Researcher: The target is N-acetylglucosaminylphosphatidylinositol deacetylase from Xanthomonadaceae.

Target sequence: MDAVTPQRIEGQGTLEADWAGSTWLASLPITPAQDLLEGTRRLLVVSPHPDDEVLACAGLMQAALAHGVAVHVVSVTDGEACYPDQALWPPARLRDARRHELAQAVRVLGLDATHVTPLGLPDGGVSTHEAELTAHLTAQLMPADLIIAPWIGDAHPDHEATGRAALAAAGARGARALQYPVWAWHWLDPDAPAAPWPTAMRIPMDAAMRSRKREAMQAFATQTGDVEGLDCQPILPAHVTARFHRAFEVLIG

Starting minibinder: MTKRERTEEKLRWYRKTIEFKKGRHRFLAETGLASDDSLQNILNVIALLKAHAEHAIQKLEAMS

Co-folded model of the target and the binder:
């Protein structure tokens, strides 16, 4: 058992206004989703908690569908431990709510239940099940797949474990892998002298894709605080979600 | 929050997170539960966090 419960990433972090002024972020290459997906038969999105796939990849998933690339989401946990001290929101209720929220969000993006595999690994415990996750991904991955998962430095232990598992599976099967930042936007500083990623790219969204992404993000009511009985700051307050309303998404690799 | 307060908040978080990751690295290295690549990844992230902590300190000094 992990002797220390991973600490929730809290506070304001780096403001979206600071990212909007970043010459480094603005200098990243623009890669249209069609070009990124050339030669790819299936996009496999690996998401630690319900919302991560939408925050980071909603535009890419829509573009894949539009270009005839198959899309599948591996939903690693149900995110059921996100509010440990909220009496009206125990893990069982959160599991059910977050499964429903994900189903609604993916429908907005043009997906349905056949596109999503929930693994039910324990929220907060992905690293202790990392071998099981790696085996699951390795068994299904094919060389023409593009697998995407969180950046292995994203600072959330479940994100890092998911990213490691995806990279290991891709290496084993000869598939292409890319990574997406989620909490990295919170803690990285655009003014810092060292760039965090040797290669990264911006994947543009058109207005319709961006609009559907915003709508899909709204499905996560428990995470944005649009529910009764939550006596704390939600996981995705406005300053956090602002980082995912850009005209592009970012992939590392 | 002010820019100073946000920078102080991030610095506290970097320091706590560095210590957490050092402990995790030590545990995994001592038990043999992680690959060499996984251990190196933890060290790389620690190095990046340390660079960010140093940058935050410099920013706070420039504000005084």
């Amino acid at each position: 058992m992990d002797a220390v419960t991973p600490q929730r990433i809290e506070g304001q972090g780096t403001l979206e206004a600071d990212w909007a002024g970043s010459t480094w972020l603005a200098s990243l290459p623009i890669t249209p989703a069609q070009d990124l997906l050339e030669g790819t038969r299936r996009l496999l999105v690996v998401s630690p908690h319900p919302d991560d796939e939408v925050l980071a990849c909603a535009g890419l998933m829509q573009a894949a569908l539009a270009h005839g690339v198959a899309v599948h989401v591996v939903s690693v946990t149900d995110g059921e431990a996100c509010y440990p001290d909220q009496a009206l929101w125990p893990p069982a209720r959160l599991r059910d709510a977050r499964r429903h929220e994900l189903a609604q969000a993916v429908r907005v993006l043009g997906l349905d239940a056949t596109h999503v595999t929930p693994l039910g690994l324990p929220d907060g415990g992905v690293s202790t099940h990392e071998a099981e996750l790696t085996a699951h991904l390795t068994a299904q991955l094919m060389p023409a797949d593009l697998i995407i998962a969180p950046w292995i430095g994203d600072a959330h232990p479940d994100h890092e474990a998911t990213g490691r598992a995806a990279l290991a599976a891709a290496g084993a099967r000869g598939a292409r892998a890319l990574q997406y930042p989620v909490w990295a936007w919170h803690w990285l500083d655009p003014d810092a002298p060292a760039a965090p990623w040797p290669t990264a790219m911006r994947i543009p969204m058109d207005a319709a894709m961006r609009s559907r992404k915003r709508e899909a993000m709204q499905a996560f009511a428990t995470q944005t605080g649009d529910v009764e009985g939550l006596d704390c700051q939600p996981i995705l307050p406005a300053h956090v979600t602002a980082r995912f309303h850009r005209a592009f998404e970012v992939l590392i690799g | 929050m002010t820019k100073r307060e946000r920078t102080e908040e991030k610095l506290r978080w970097y320091r706590k997170t560095i210590e957490f990751k050092k402990g995790r690295h030590r545990f995994l290295a001592e038990t043999g539960l992680a690959s060499d690549d996984s251990l190196q990844n933890i060290l790389n992230v620690i190095a990046l966090l340390k660079a960010h902590a140093e940058h935050a300190i410099q920013k706070l000094e420039a504000m005084s």

Modeller: All structures and binding outcomes here are computed, not measured.

Researcher: What does the first step, K10E/L48F, do to the binder?

Modeller: Predicted binding is much weaker, so the starting design stays the parent. Lys10, in the binder's first helix, hydrogen-bonds to target Thr14 and forms a salt bridge with Asp189, which glutamate would probably repel. Leu48, in the second helix, rests against target Trp151, Trp187 and Pro196, where phenylalanine may be too bulky. The variant cannot be placed reliably, so both explanations are inferences.

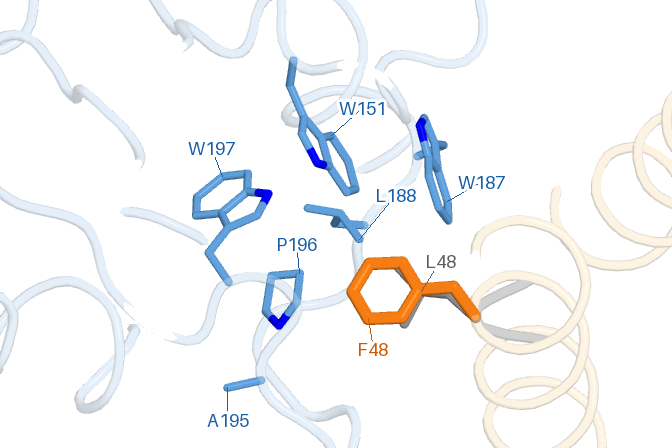
L48F overlaid on the parent's pose near target Trp151, Trp187 and Pro196, with the old side chain gray, the new one orange and target residues blue. Only one of the repeated predictions is pictured each time, with dashes for its possible hydrogen bonds; the description keeps to bonds found in a majority of the models.

Researcher: And V45N/K59Y, both in the second helix?

Modeller: That is expected to hurt badly, and it is dropped. The parent's Val45 lies against target Gly153, while its Lys59 pairs with target Asp189 and Asp191. The new contacts are uncertain, but asparagine makes a nonpolar contact polar, and tyrosine cannot form those salt bridges.

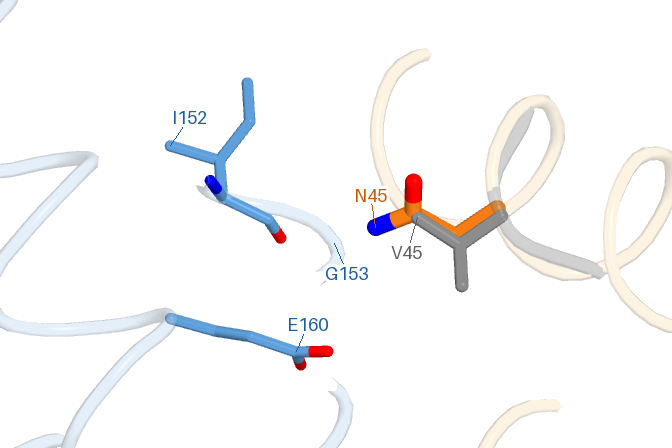
V45N overlaid on the parent's pose beside target Ile152, Gly153 and Glu160.

Researcher: How does H55N/K59Q fare?

Modeller: Predicted affinity is far lower, with no dependable binding position, so the parent stays. Binder His55 lies along the target loop at Asp191, Ala192 and Pro193, which the smaller asparagine may cover less well. Glutamine at 59 can hydrogen-bond but lacks the charge that suits the target's two aspartates.

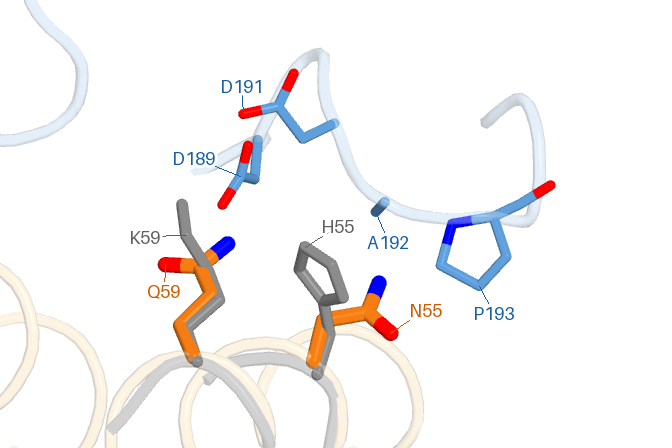
H55N/K59Q overlaid on the parent's pose near target Asp189, Asp191, Ala192 and Pro193.

Researcher: What about K16H/N41I?

Modeller: Predicted binding is about the same, and neither replacement is kept. Binder Lys16 has no consistent partner, whereas histidine hydrogen-bonds to the target backbone at Thr5 and Gln7 and touches Pro6. Binder Ile41 meets target Ile152, just as asparagine does, and binder His52 gains contact with target Trp187. The contacts don't explain why these additions bring no benefit.

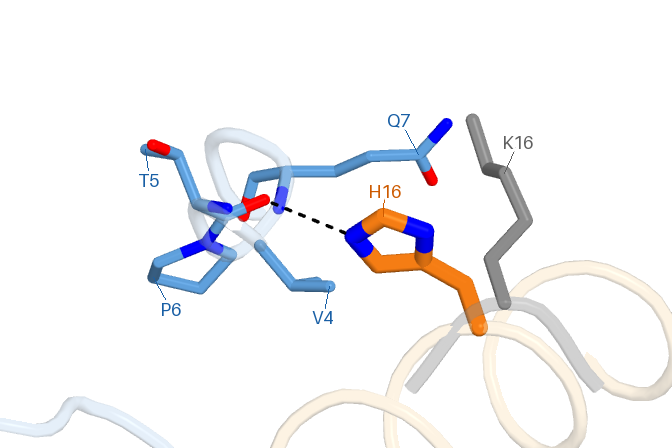
K16H beside target Val4, Thr5, Pro6 and Gln7.

Researcher: Suppose V45N is paired with a different replacement, as V45N/L49A?

Modeller: The variant is predicted to bind much more weakly and is set aside. Binder Leu49 leans on target Trp187, and alanine is probably too short to reach that ring. The Val45 contact with target Gly153 changes too, and without a trustworthy structure I can't separate the effects.

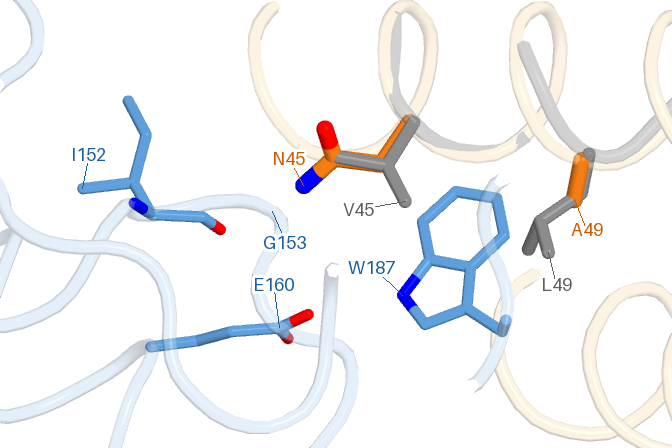
V45N/L49A overlaid on the parent's pose near target Ile152, Gly153, Glu160 and Trp187.

Researcher: What happens with K10F/F20L, in the first helix?

Modeller: The parent stays, because predicted affinity is much lower. Phenylalanine at binder position 10 can make neither lysine's hydrogen bond to target Thr14 nor its salt bridge to Asp189. Binder Phe20 covers target Val4 and Pro6, and leucine offers less surface there. Either loss could explain why the complex no longer takes a clear shape.

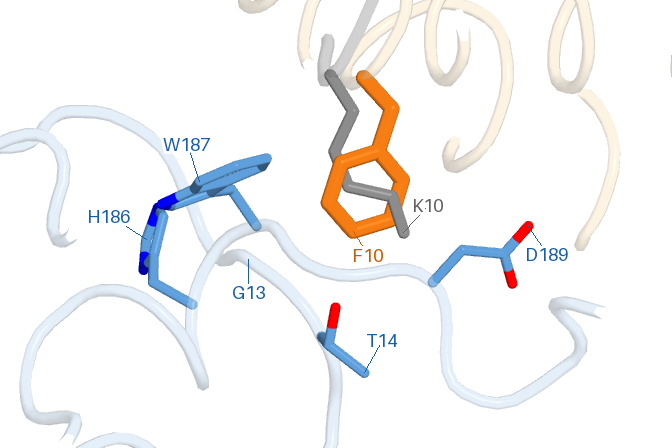
K10F near target Gly13, Thr14, Trp187 and Asp189.

Researcher: Next is R6N/L48K.

Modeller: This is expected to hurt greatly and isn't carried forward. Binder Arg6 stretches over target Gln12 and Leu15, perhaps beyond asparagine's reach. Lysine at 48 would bring a charge into the nonpolar patch around target Trp151 and Trp187, although its actual placement is unresolved.

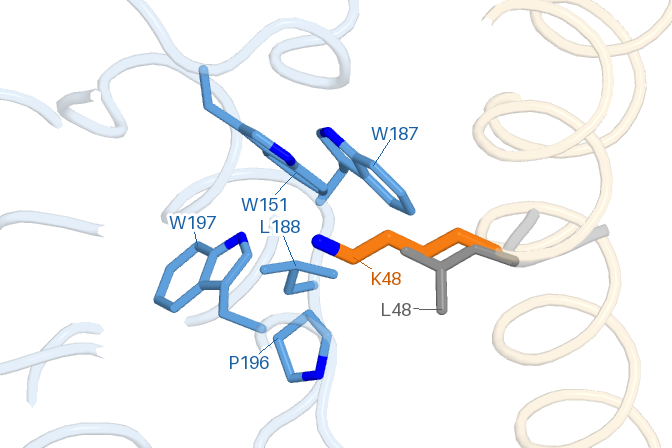
L48K overlaid on the parent's pose near target Trp151, Trp187 and Pro196.

Researcher: And E9S/L48D?

Modeller: Predicted binding is far weaker, with no reliable pose, so it is discarded. Binder Glu9 touches target Gly11 and hydrogen-bonds to the backbone of Gln12, a gap serine may not span. Aspartate at 48 is short and charged, so burying it against the target's tryptophans would probably be costly.

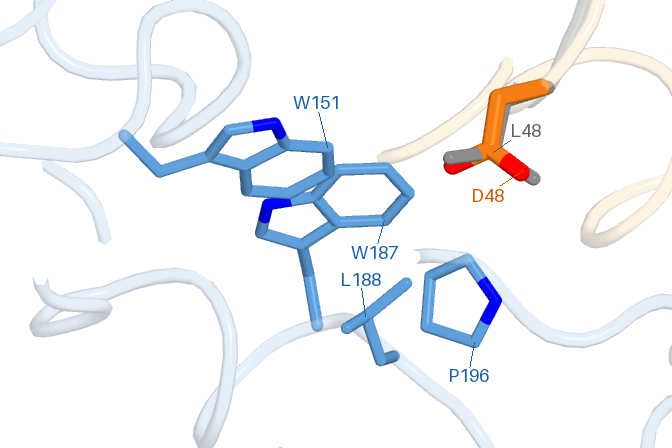
L48D overlaid on the parent's pose near target Trp151, Trp187 and Pro196.

Researcher: What does R6N/K10T give?

Modeller: Much lower predicted affinity, leaving the parent unchanged. Both replacements shorten binder side chains that meet the target loop from Gln12 to Leu15, and threonine also gives up the salt bridge with target Asp189. The new arrangement is uncertain, but length and positive charge plausibly matter here.

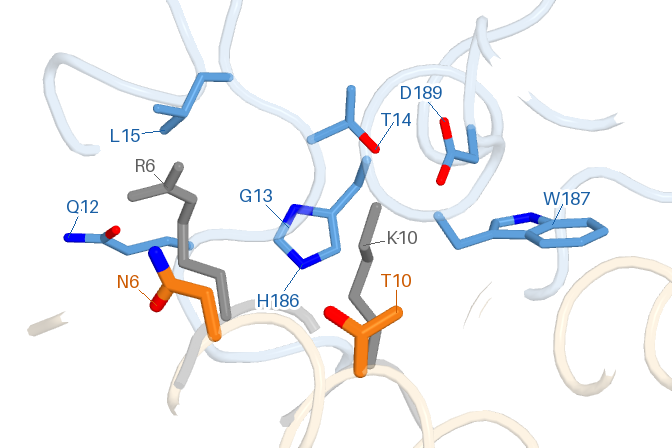
R6N/K10T overlaid on the parent's pose near target Gln12, Thr14, Leu15 and Asp189.

Researcher: How about V45A/H52K?

Modeller: It is predicted to bind far more weakly, and it isn't kept. Binder His52 sits against target Leu188, Asp189 and Ala192 and hydrogen-bonds to the Asp189 backbone. Lysine's charge might seem suitable, but a flexible chain may not reproduce the ring's fit. Alanine also trims the contact with target Gly153. No convincing complex emerges to tell these apart.

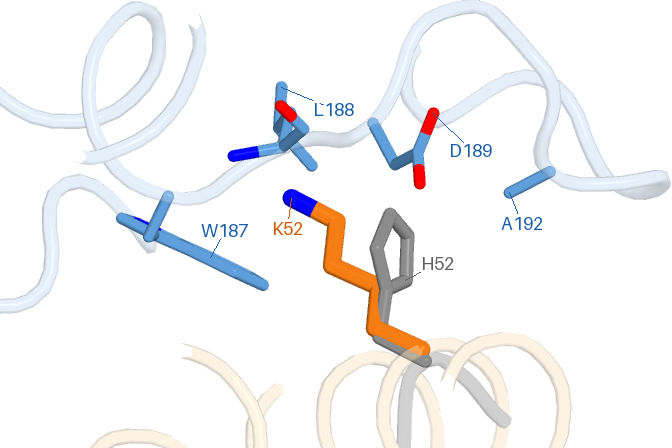
H52K overlaid on the parent's pose near target Trp187, Leu188, Asp189 and Ala192.

Researcher: Then R6L/W13M?

Modeller: That pair is expected to hurt severely, so the parent remains. Binder Trp13 spans target Ile9, Ala155 and Trp187, and methionine, though hydrophobic, lacks its broad, rigid face. Leucine at 6 has less reach than arginine toward target Gln12 and Leu15. Where either new side chain settles is unclear.

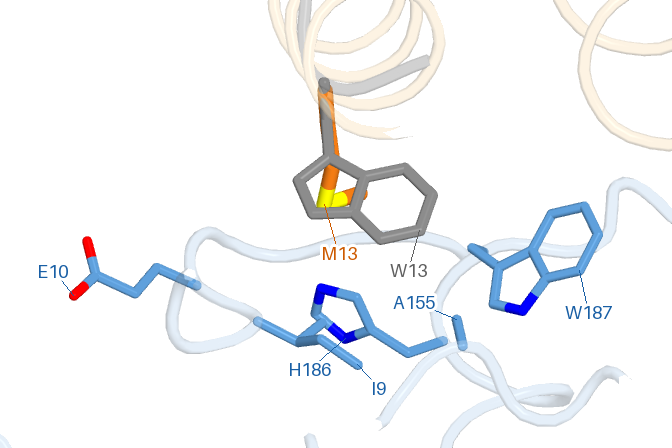
W13M overlaid on the parent's pose near target Ile9, Ala155 and Trp187.

Researcher: What is the result for W13Y/L48E?

Modeller: Predicted binding is much weaker, with no settled position on the target, and the variant is dropped. Both original residues touch target Trp187. Tyrosine keeps a ring but a smaller one, while glutamate puts a charge in leucine's nonpolar site, so this doesn't show whether tyrosine alone is tolerated.

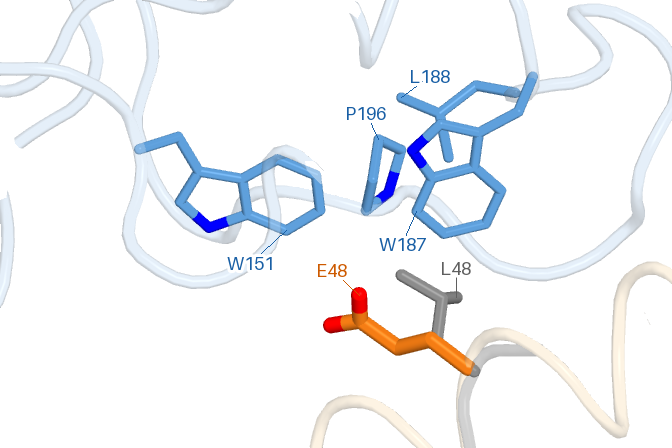
L48E overlaid on the parent's pose near target Trp151, Trp187 and Pro196.

Researcher: What about R24F/H25N?

Modeller: Predicted affinity is higher, and this becomes the parent. Binder Arg24 sits close to target Arg164, positive beside positive. Phenylalanine lies against that arginine instead, probably trading repulsion for a favorable contact. Neither histidine nor asparagine at binder position 25 touches the target consistently. That points toward R24F, though it isn't tested alone.

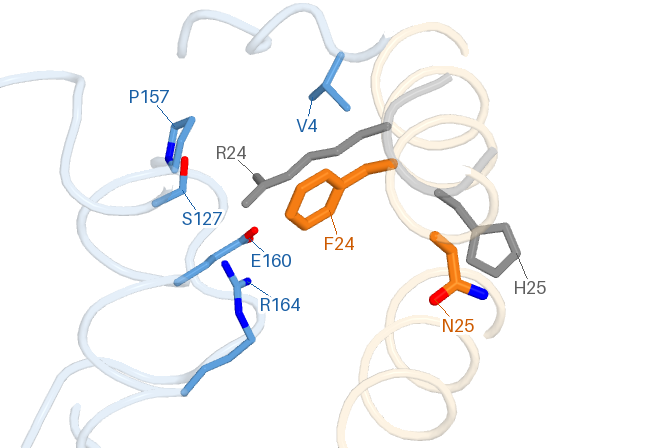
R24F/H25N with target Val4, Ser127, Pro157, Glu160 and Arg164.

Researcher: On that parent, what does Y14F/K21H do?

Modeller: It is predicted to bind much more tightly and becomes the new parent. Binder Phe14 keeps tyrosine's contact with target Trp187 but loses the hydrogen bond to its backbone. Binder His21 exchanges lysine's salt bridge with target Glu160 for a hydrogen bond, and adds contacts with Ala155 and Pro157.

The neighbors shift too. Binder Lys10 now touches target Trp187, and binder Trp13 leaves target Ala155 and gains Trp183. Binder Val45 loses target Gly153, and binder His52 loses its backbone hydrogen bond. A closer overall fit may outweigh the lost polar bonds, but neither replacement can be credited alone.

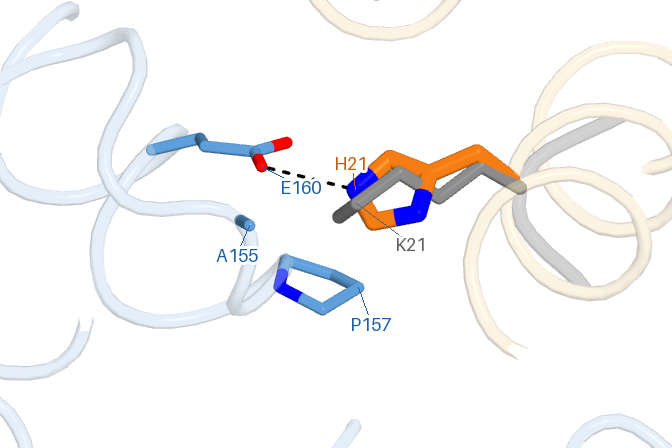
K21H near target Ala155, Pro157 and Glu160, with the old binder overlaid on the new pose.

Researcher: And K10Y/H21R from there?

Modeller: Predicted affinity is far lower, so the parent is retained. Binder Lys10 touches target Gly13 and Trp187 and hydrogen-bonds to Thr14, an arrangement tyrosine may not fit. Arginine at 21 could pair with target Glu160, but might lose histidine's compact fit against Ala155 and Pro157. The variant's pose is too uncertain to confirm either idea.

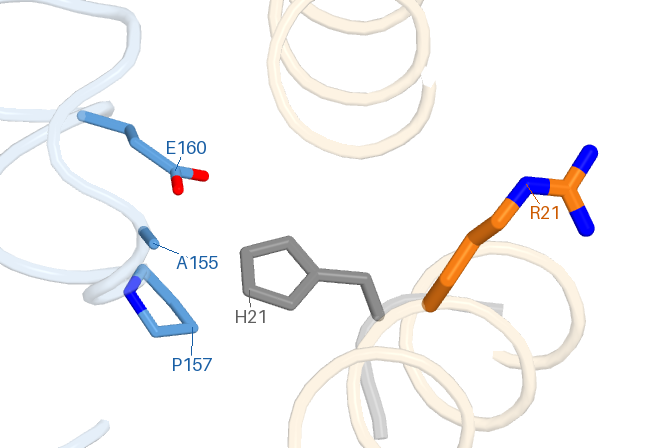
H21R overlaid on the parent's pose near target Ala155, Pro157 and Glu160.

Researcher: What does R6W/F20I do?

Modeller: It is expected to hurt substantially and is not adopted. In this parent, binder Phe20 meets target Thr5, Gln7 and Pro157, which the smaller, branched isoleucine may not bridge. Tryptophan may lack the flexibility that lets binder Arg6 lie along target Gln12 and Leu15. The new contacts cannot be established.

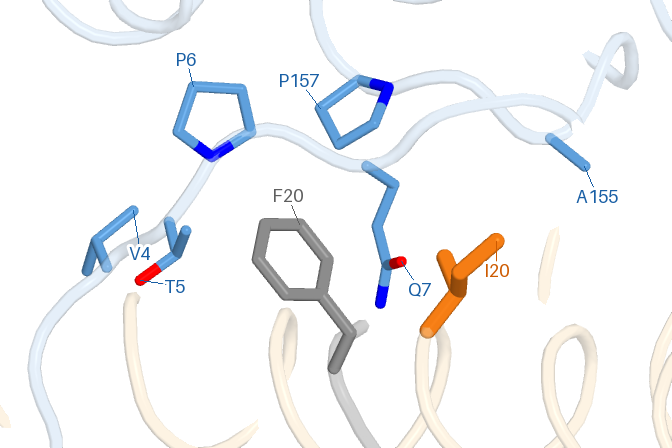
F20I overlaid on the parent's pose near target Thr5, Gln7 and Pro157.

Researcher: Which design is best overall?

Modeller: The one carrying Y14F/K21H/R24F/H25N. It is predicted to bind much more tightly than the start, with a confidently modelled interface.

Final sequence: MTKRERTEEKLRWFRKTIEFHKGFNRFLAETGLASDDSLQNILNVIALLKAHAEHAIQKLEAMS

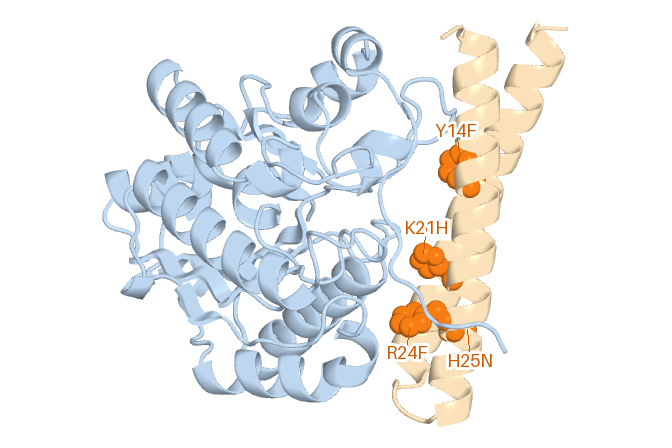
The whole final complex, with the target pale blue, the binder pale orange and side chains that differ from the start as orange spheres.

Researcher: What does this target want from a binder?

Modeller: The predictions favor a hydrophobic and aromatic cluster around target Trp187, supplied by binder Trp13, Phe14, Leu48, Leu49 and His52. They also favor rings at binder positions 20, 21 and 24 around target Pro157, with His21 hydrogen-bonding to target Glu160. In the final model, binder Phe24 touches target Val4 and Ser127 as well, while binder Ser38 and Asn41 hydrogen-bond to target Arg164.

Long polar side chains suit the edges. Binder Arg6, Glu9 and Lys10 hold the target loop from Gly11 to Leu15, and binder His55 and Lys59 meet the acidic loop carrying target Asp189 and Asp191.

The predictions argue against a positive charge at binder position 24, charge or extra bulk at 48, smaller side chains at 13, 20, 45 and 49, and giving up Arg6, Lys10 or Lys59. Every replacement comes paired with another, so the evidence is firmer for the combinations than for any single position.